# Mutating a nanobody against a Methylobacteriaceae DNA-binding protein

The target was a DNA-binding protein from Methylobacteriaceae, or possibly one domain of it.

Target sequence: MQNDLTALYGVTIEKEDARRALRMGRDAFDAAVKAGEIPSVRIGKRHKILGAPFRRLVGLEERPAGAPIAA

The site took in strand residues S40 to I43 and H47, helical residues V33 to A35 and P53, and loop residues V11, T12, G36, P39, G44 and L50.

The binder was a 124-residue nanobody (VHH), with binding loops CDR1, CDR2 and CDR3. Its numbering runs sequentially along the chain and follows no antibody scheme.

Starting sequence: QVQLQESGGGLVQAGGSLRLSCTVSGRTPSNFTLGWFRQAAGKGREFVAAMIWRSGSPYHTDSVKGRFTISKDSAKNTMYLQMNSLKPEDTAVYYCAHTPKGRIETEESEYDNWGQGTQVTVSS

Predicted complex (target, then binder):
Amino acid sequence: MQNDLTALYGVTIEKEDARRALRMGRDAFDAAVKAGEIPSVRIGKRHKILGAPFRRLVGLEERPAGAPIAA
Amino acid sequence: QVQLQESGGGLVQAGGSLRLSCTVSGRTPSNFTLGWFRQAAGKGREFVAAMIWRSGSPYHTDSVKGRFTISKDSAKNTMYLQMNSLKPEDTAVYYCAHTPKGRIETEESEYDNWGQGTQVTVSS
Repeated sequence: MQNDLTALYGVTIEKEDARRALRMGRDAFDAAVKAGEIPSVRIGKRHKILGAPFRRLVGLEERPAGAPIAA
Repeated sequence: QVQLQESGGGLVQAGGSLRLSCTVSGRTPSNFTLGWFRQAAGKGREFVAAMIWRSGSPYHTDSVKGRFTISKDSAKNTMYLQMNSLKPEDTAVYYCAHTPKGRIETEESEYDNWGQGTQVTVSS
């Protein structure tokens, strides 16, 4: 898995980036999202993961001081 | 079966603050979402913010991000919307809404129960 931590620091996160970070299969990930174990939001037809709660779930609450944030 | 009661609206000057409350009663599923929508005169209802009840996870629409904060008091079955730096364009009737889904929905059609609304008026 590529560790692109920038993808995990948005207000919302793409489902595939969140799934890959958890190293979950698609069916297990979708079930966890439906169960509310992975907090998500639907915006129109797009279904996205809530950034801050997800980062808490995986231990990425804050970047260390001085860590770069890609644009 | 789910009843929602909003309160806390009023008249406030631009730059001011208000806190809205939404008390939930009746039968609810084990995990649900409460949302705040608003409707300005002559316009449709628009999404403002919502929270997944069990986790407390919030989401705010871009136009209010940084100014409005959604929160809850589980002991009182009450959701709050703290509105800071209010602008005249925030003038609207604010509605609390409930959906039995354990994720945040931004479309009003996804919410099945609604409060009667509370008026917020922001003078310039």

All structures and binding outcomes here were computed, not measured. A script made each mutant from the working design, meaning the best so far. Mutations always refer to the binder. The starting design could not be placed reliably on the target, so its residues had no contacts to report.

## I104T

This mutation replaced a hydrophobic CDR3 isoleucine with a smaller, polar threonine. The binder was predicted to grip the target more loosely than the working design. Its position remained uncertain, so lost hydrophobic surface was only a possible reason.

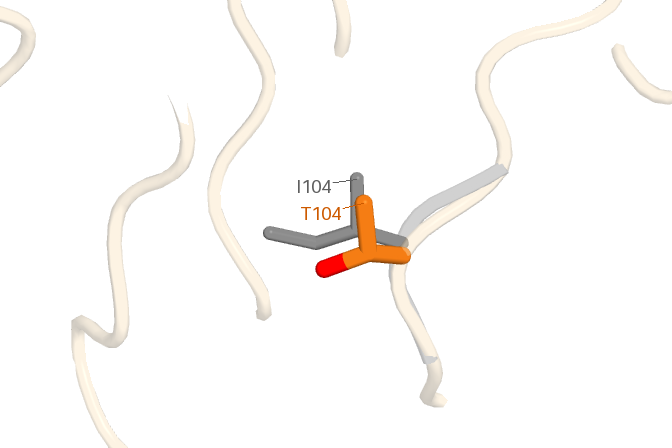
I104T with the old binder laid onto the new pose, the old side chain gray and the new orange; target residues would be blue, but none is near enough to draw. These views use one predicted model apiece and draw its polar contacts as dashes; the text follows the consensus of the predictions, so the two can differ.

## R54K

In CDR2, arginine became lysine, keeping the positive charge. The change was computed to be neutral for binding. K54 made no lasting contact with the target, which may be why the swap mattered little.

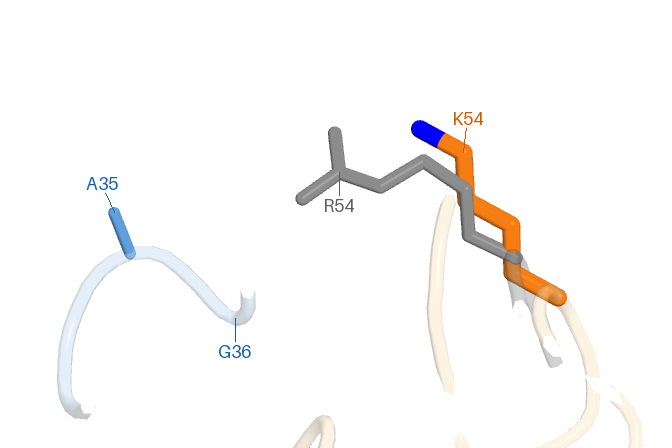
R54K, with target residues A35 and G36.

## L34M

A CDR1 leucine gave way to the more flexible methionine. The modelled variant seemed no different as a binder and still lacked a dependable pose.

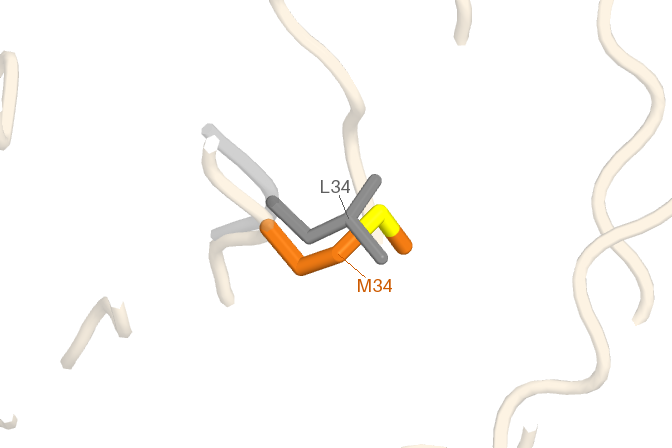
L34M, with no target residue near enough to draw.

## T106L

Leucine replaced a CDR3 threonine, removing a hydroxyl and adding bulk. This mutant was predicted to bind worse than the working design. With no settled pose, contacts could not explain why.

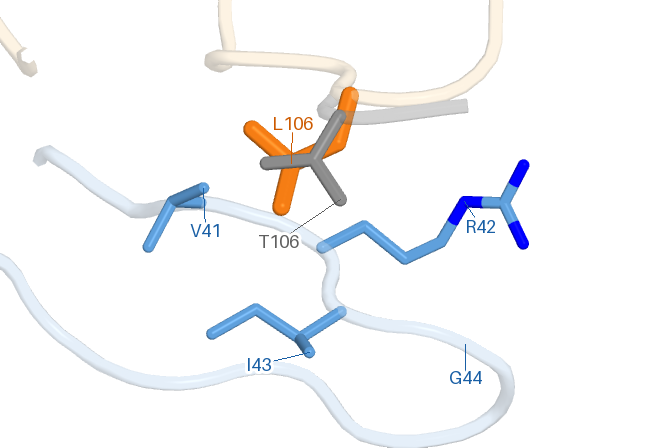
T106L, with target residues V41 to G44.

## R103S

A long, positive CDR3 arginine was cut back to serine. The binding prediction was no change, and the pose stayed unresolved. Removing this charge was apparently not enough to help.

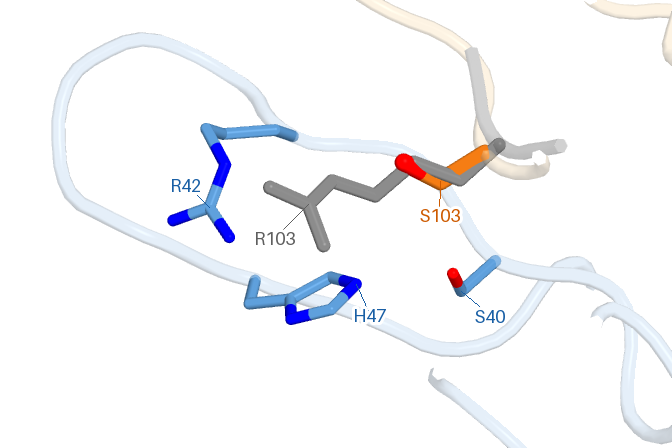
R103S, with target residues S40, R42 and H47.

## S57L

A small, polar CDR2 serine became a bulky leucine. The binder was expected to hold the target more loosely. No reliable complex emerged to show the cause.

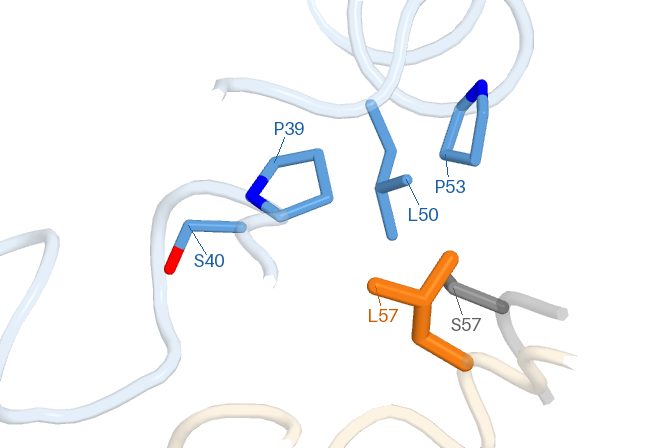
S57L, with target residues P39, S40, L50 and P53.

## N31V + Y59V + I104F

Valines entered CDR1 and CDR2, while an aromatic ring moved from position 59 to position 104 in CDR3. The combination was predicted to be detrimental to binding. The pose remained uncertain, and no single mutation could be blamed.

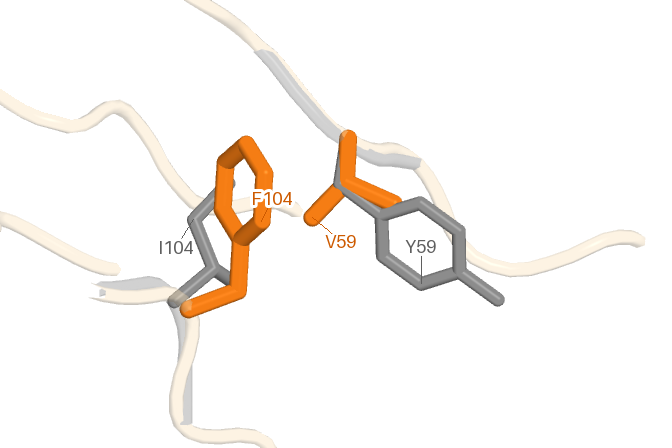
I104F and Y59V with the old binder laid onto the new pose, and no target residue near enough to draw.

## I52M + S57P + P58A

These CDR2 mutations introduced a methionine and shifted a proline back one place. The modelled variant seemed to bind about as well as the working design, again without a firm placement. Opposing effects could have cancelled.

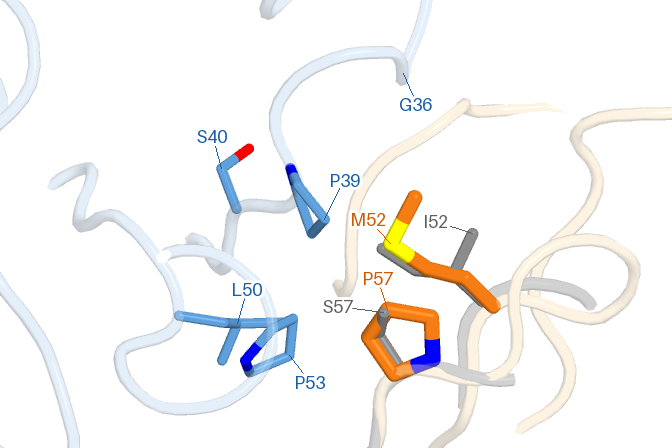
S57P and I52M, with target residues G36, P39, S40, L50 and P53.

## R54G + S55R + I104Q

An arginine moved one place along CDR2, leaving glycine behind, and CDR3's I104 became polar glutamine. This mutant was expected to bind worse, and its pose was unresolved. Every replacement of I104 had accompanied a predicted loss, though only I104T isolated that position.

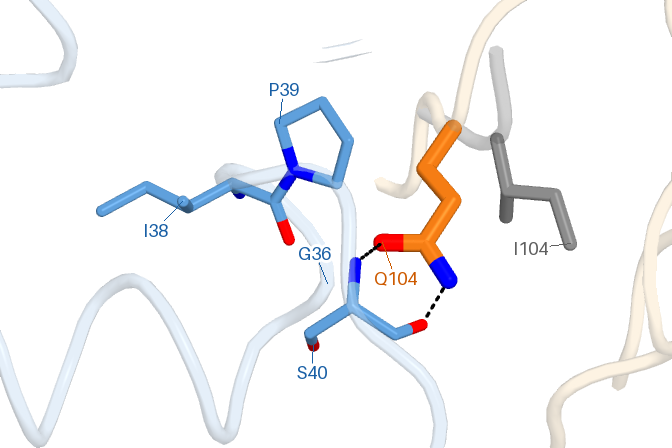
I104Q with the old binder laid onto the new pose, beside target residues G36 and I38 to S40.

## S55V + E105N + E107P

CDR2 gained a valine, while CDR3 exchanged two negative charges for an amide and a rigid proline. The predicted result was a loss of binding. Without a trustworthy pose, charge and loop shape could not be separated as causes.

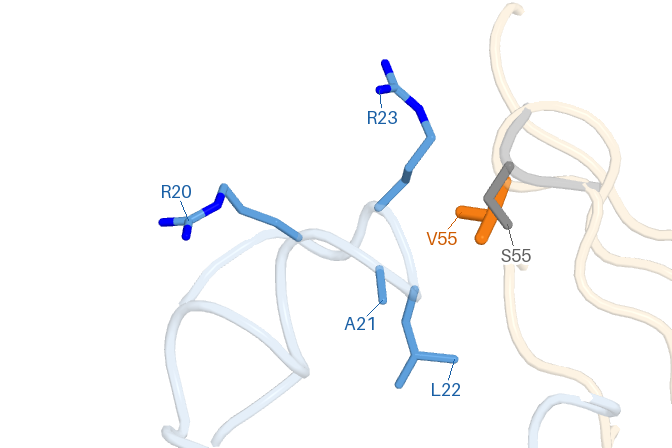
S55V with the old binder laid onto the new pose, beside target residues R20 to R23.

## T106S

Serine kept the hydroxyl of this CDR3 threonine and dropped its methyl. The binder was predicted to grip about as tightly as before. Although the pose stayed uncertain, the contrast with T106L suggested that small size or a hydroxyl mattered here.

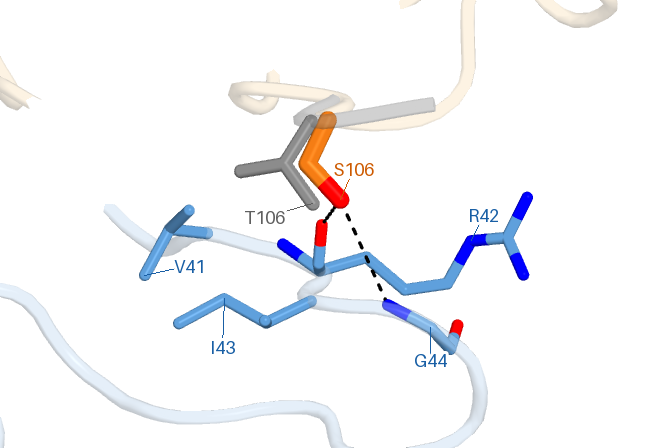
T106S, with target residues V41 to G44.

## G102K

A flexible CDR3 glycine, with no assignable contacts, became a long, positive lysine. The mutation was computed to be beneficial for binding, and this mutant became the working design.

The binder now took a defined pose, with K102 resting against the target's A35. Lysine's hydrocarbon stem can cover a small nonpolar residue like alanine, and replacing glycine may also have steadied the loop. No salt bridge appeared at K102 to suggest a role for its charge.

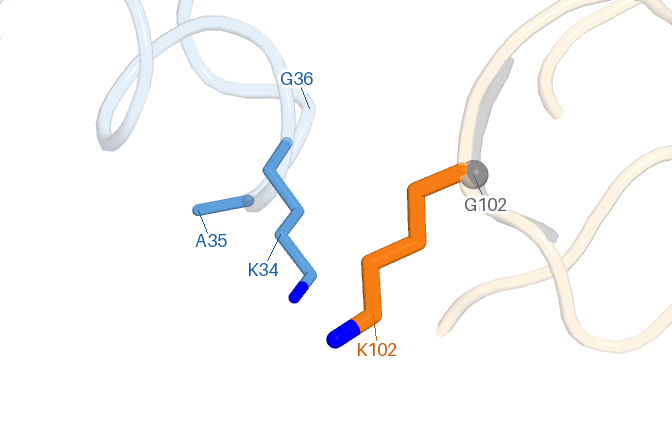
G102K, with target residues K34, A35 and G36.

## T106L on the G102K design

Leucine again replaced T106, whose backbone and side chain now both hydrogen-bonded to the backbone of the target's R42. The modelled variant seemed a far weaker binder than the working design.

The defined pose was lost. Leucine can still form backbone hydrogen bonds, but it has no hydroxyl and may have crowded the strand. That reading also fitted the earlier tolerance of serine.

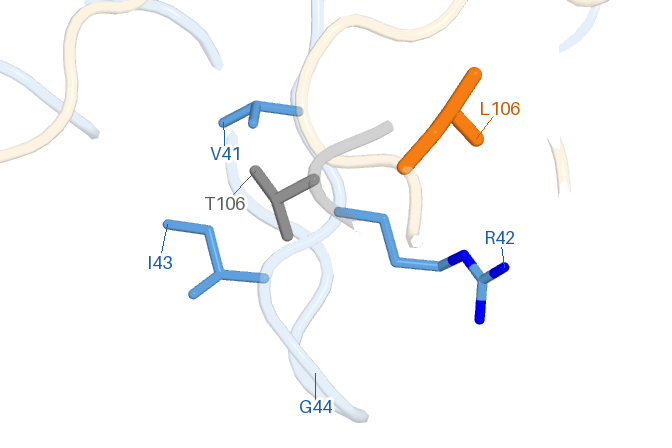
T106L laid onto the earlier design's pose, with target residues V41 to G44.

## E105Q

E105 in CDR3 lay against the target's R42 and formed a salt bridge with it. Glutamine kept nearly the same shape without the charge. This mutant was predicted to bind far worse.

It could no longer be placed reliably. Because size scarcely changed, lost attraction to R42 was the likeliest cause, which would also fit the earlier mutant containing E105N.

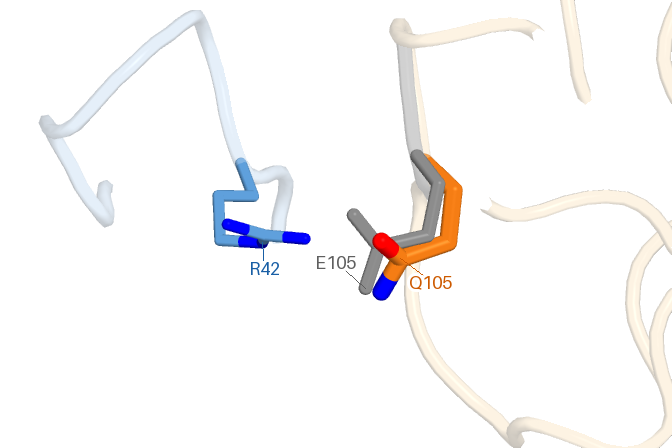
E105Q laid onto the earlier design's pose, with target residue R42.

## R103F

Phenylalanine replaced R103 in CDR3, which leaned on the target's H47 but held its positive charge close to the target's R42. The binding prediction was a large gain, and the mutation joined G102K in the working design.

F103 kept the H47 contact and also packed against S40 and R42. It probably relieved repulsion while supplying a flat ring suited to lying against histidine and arginine. R103S had removed the charge without predicted benefit, suggesting that the ring mattered, although that mutant also lacked K102.

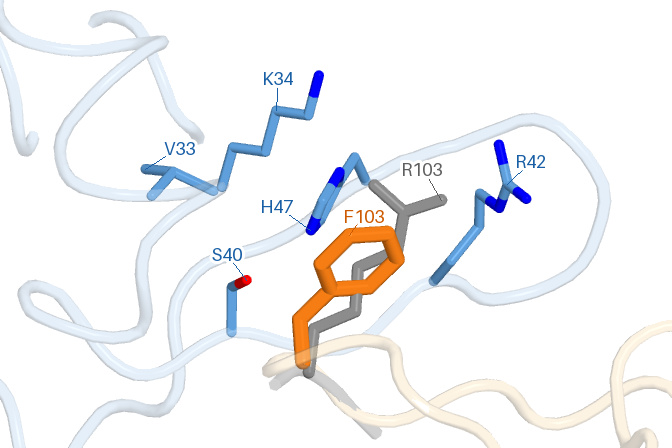
R103F, with target residues V33, K34, S40, R42 and H47.

## T106E

T106, still hydrogen-bonded to the backbone of the target's R42, became a longer, negative glutamate. The binder was predicted to grip far more loosely than the working design.

No dependable pose remained. A nearby arginine might seem to invite an acid, but T106 had addressed its backbone rather than its charged tip. Like leucine, glutamate probably fitted poorly where a short hydroxyl side chain had served.

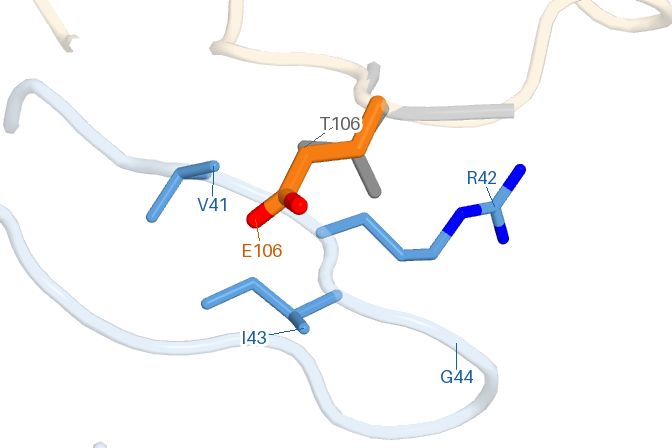
T106E laid onto the earlier design's pose, with target residues V41 to G44.

## P29S + I52M + F103W

P29 in CDR1 had no lasting target contact, I52 in CDR2 touched the target's P39, and F103 lay against the target's S40, R42 and H47. They became serine, methionine and tryptophan. Together the mutations were expected to benefit binding, and all were kept.

S29 likewise made no steady contact. M52 kept P39 and reached G36, while W103 kept H47 and traded S40 and R42 for the target's K34. Methionine's reach or tryptophan's broader ring may have improved packing, but no mutant isolated any of these changes.

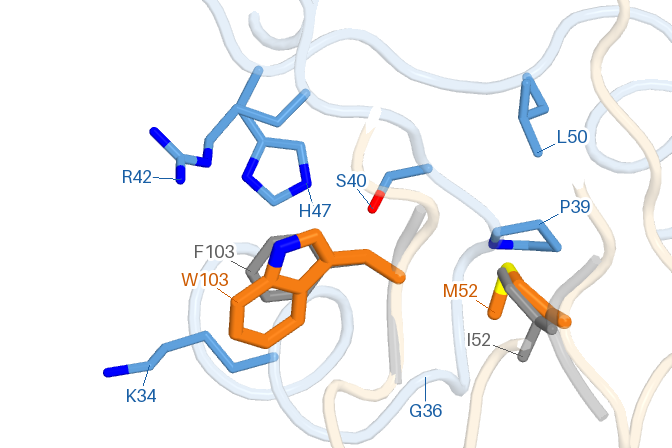
F103W and I52M, with target residues including K34, G36, P39 and H47.

## The resulting design

The best design carried P29S + I52M + G102K + R103W relative to the start. It was predicted to bind far better, with a confidently modelled interface.

Final sequence: QVQLQESGGGLVQAGGSLRLSCTVSGRTSSNFTLGWFRQAAGKGREFVAAMMWRSGSPYHTDSVKGRFTISKDSAKNTMYLQMNSLKPEDTAVYYCAHTPKKWIETEESEYDNWGQGTQVTVSS

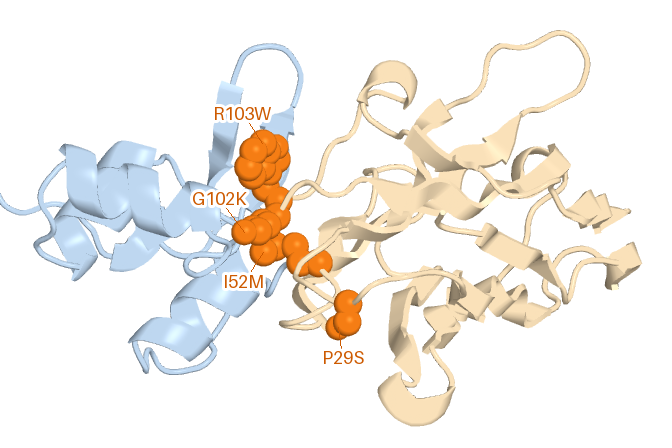
The whole final complex, with the target pale blue, the binder pale orange and side chains differing from the start as orange spheres.

## What this target wants from a binder

The predictions favored a CDR3 anchored along the target's S40 to R42 strand. The binder's I104 hydrogen-bonded through its backbone to S40 and R42, and its hydrophobic side chain met V41. Position 106 appeared to need a small hydroxyl side chain for the R42 backbone, and position 105 a negative charge for the R42 side chain. The binder's E110 also formed a salt bridge with R42, but was never mutated.

Beside this anchor, the models favored an aromatic residue at 103 against the target's H47, and lysine over glycine at 102 against A35. CDR2 covered a largely nonpolar surface: M52 met the target's G36 and P39, S57 met P39 and P53, and Y59 met T12, V41, I43 and L50. Preferences in that loop were less well established.

The predictions argued against neutralizing E105, placing leucine or glutamate at 106, making 104 polar, or putting leucine at 57. They also suggested caution with positive charge near the target's R42, although the binder's K101 remained close to it and went untested.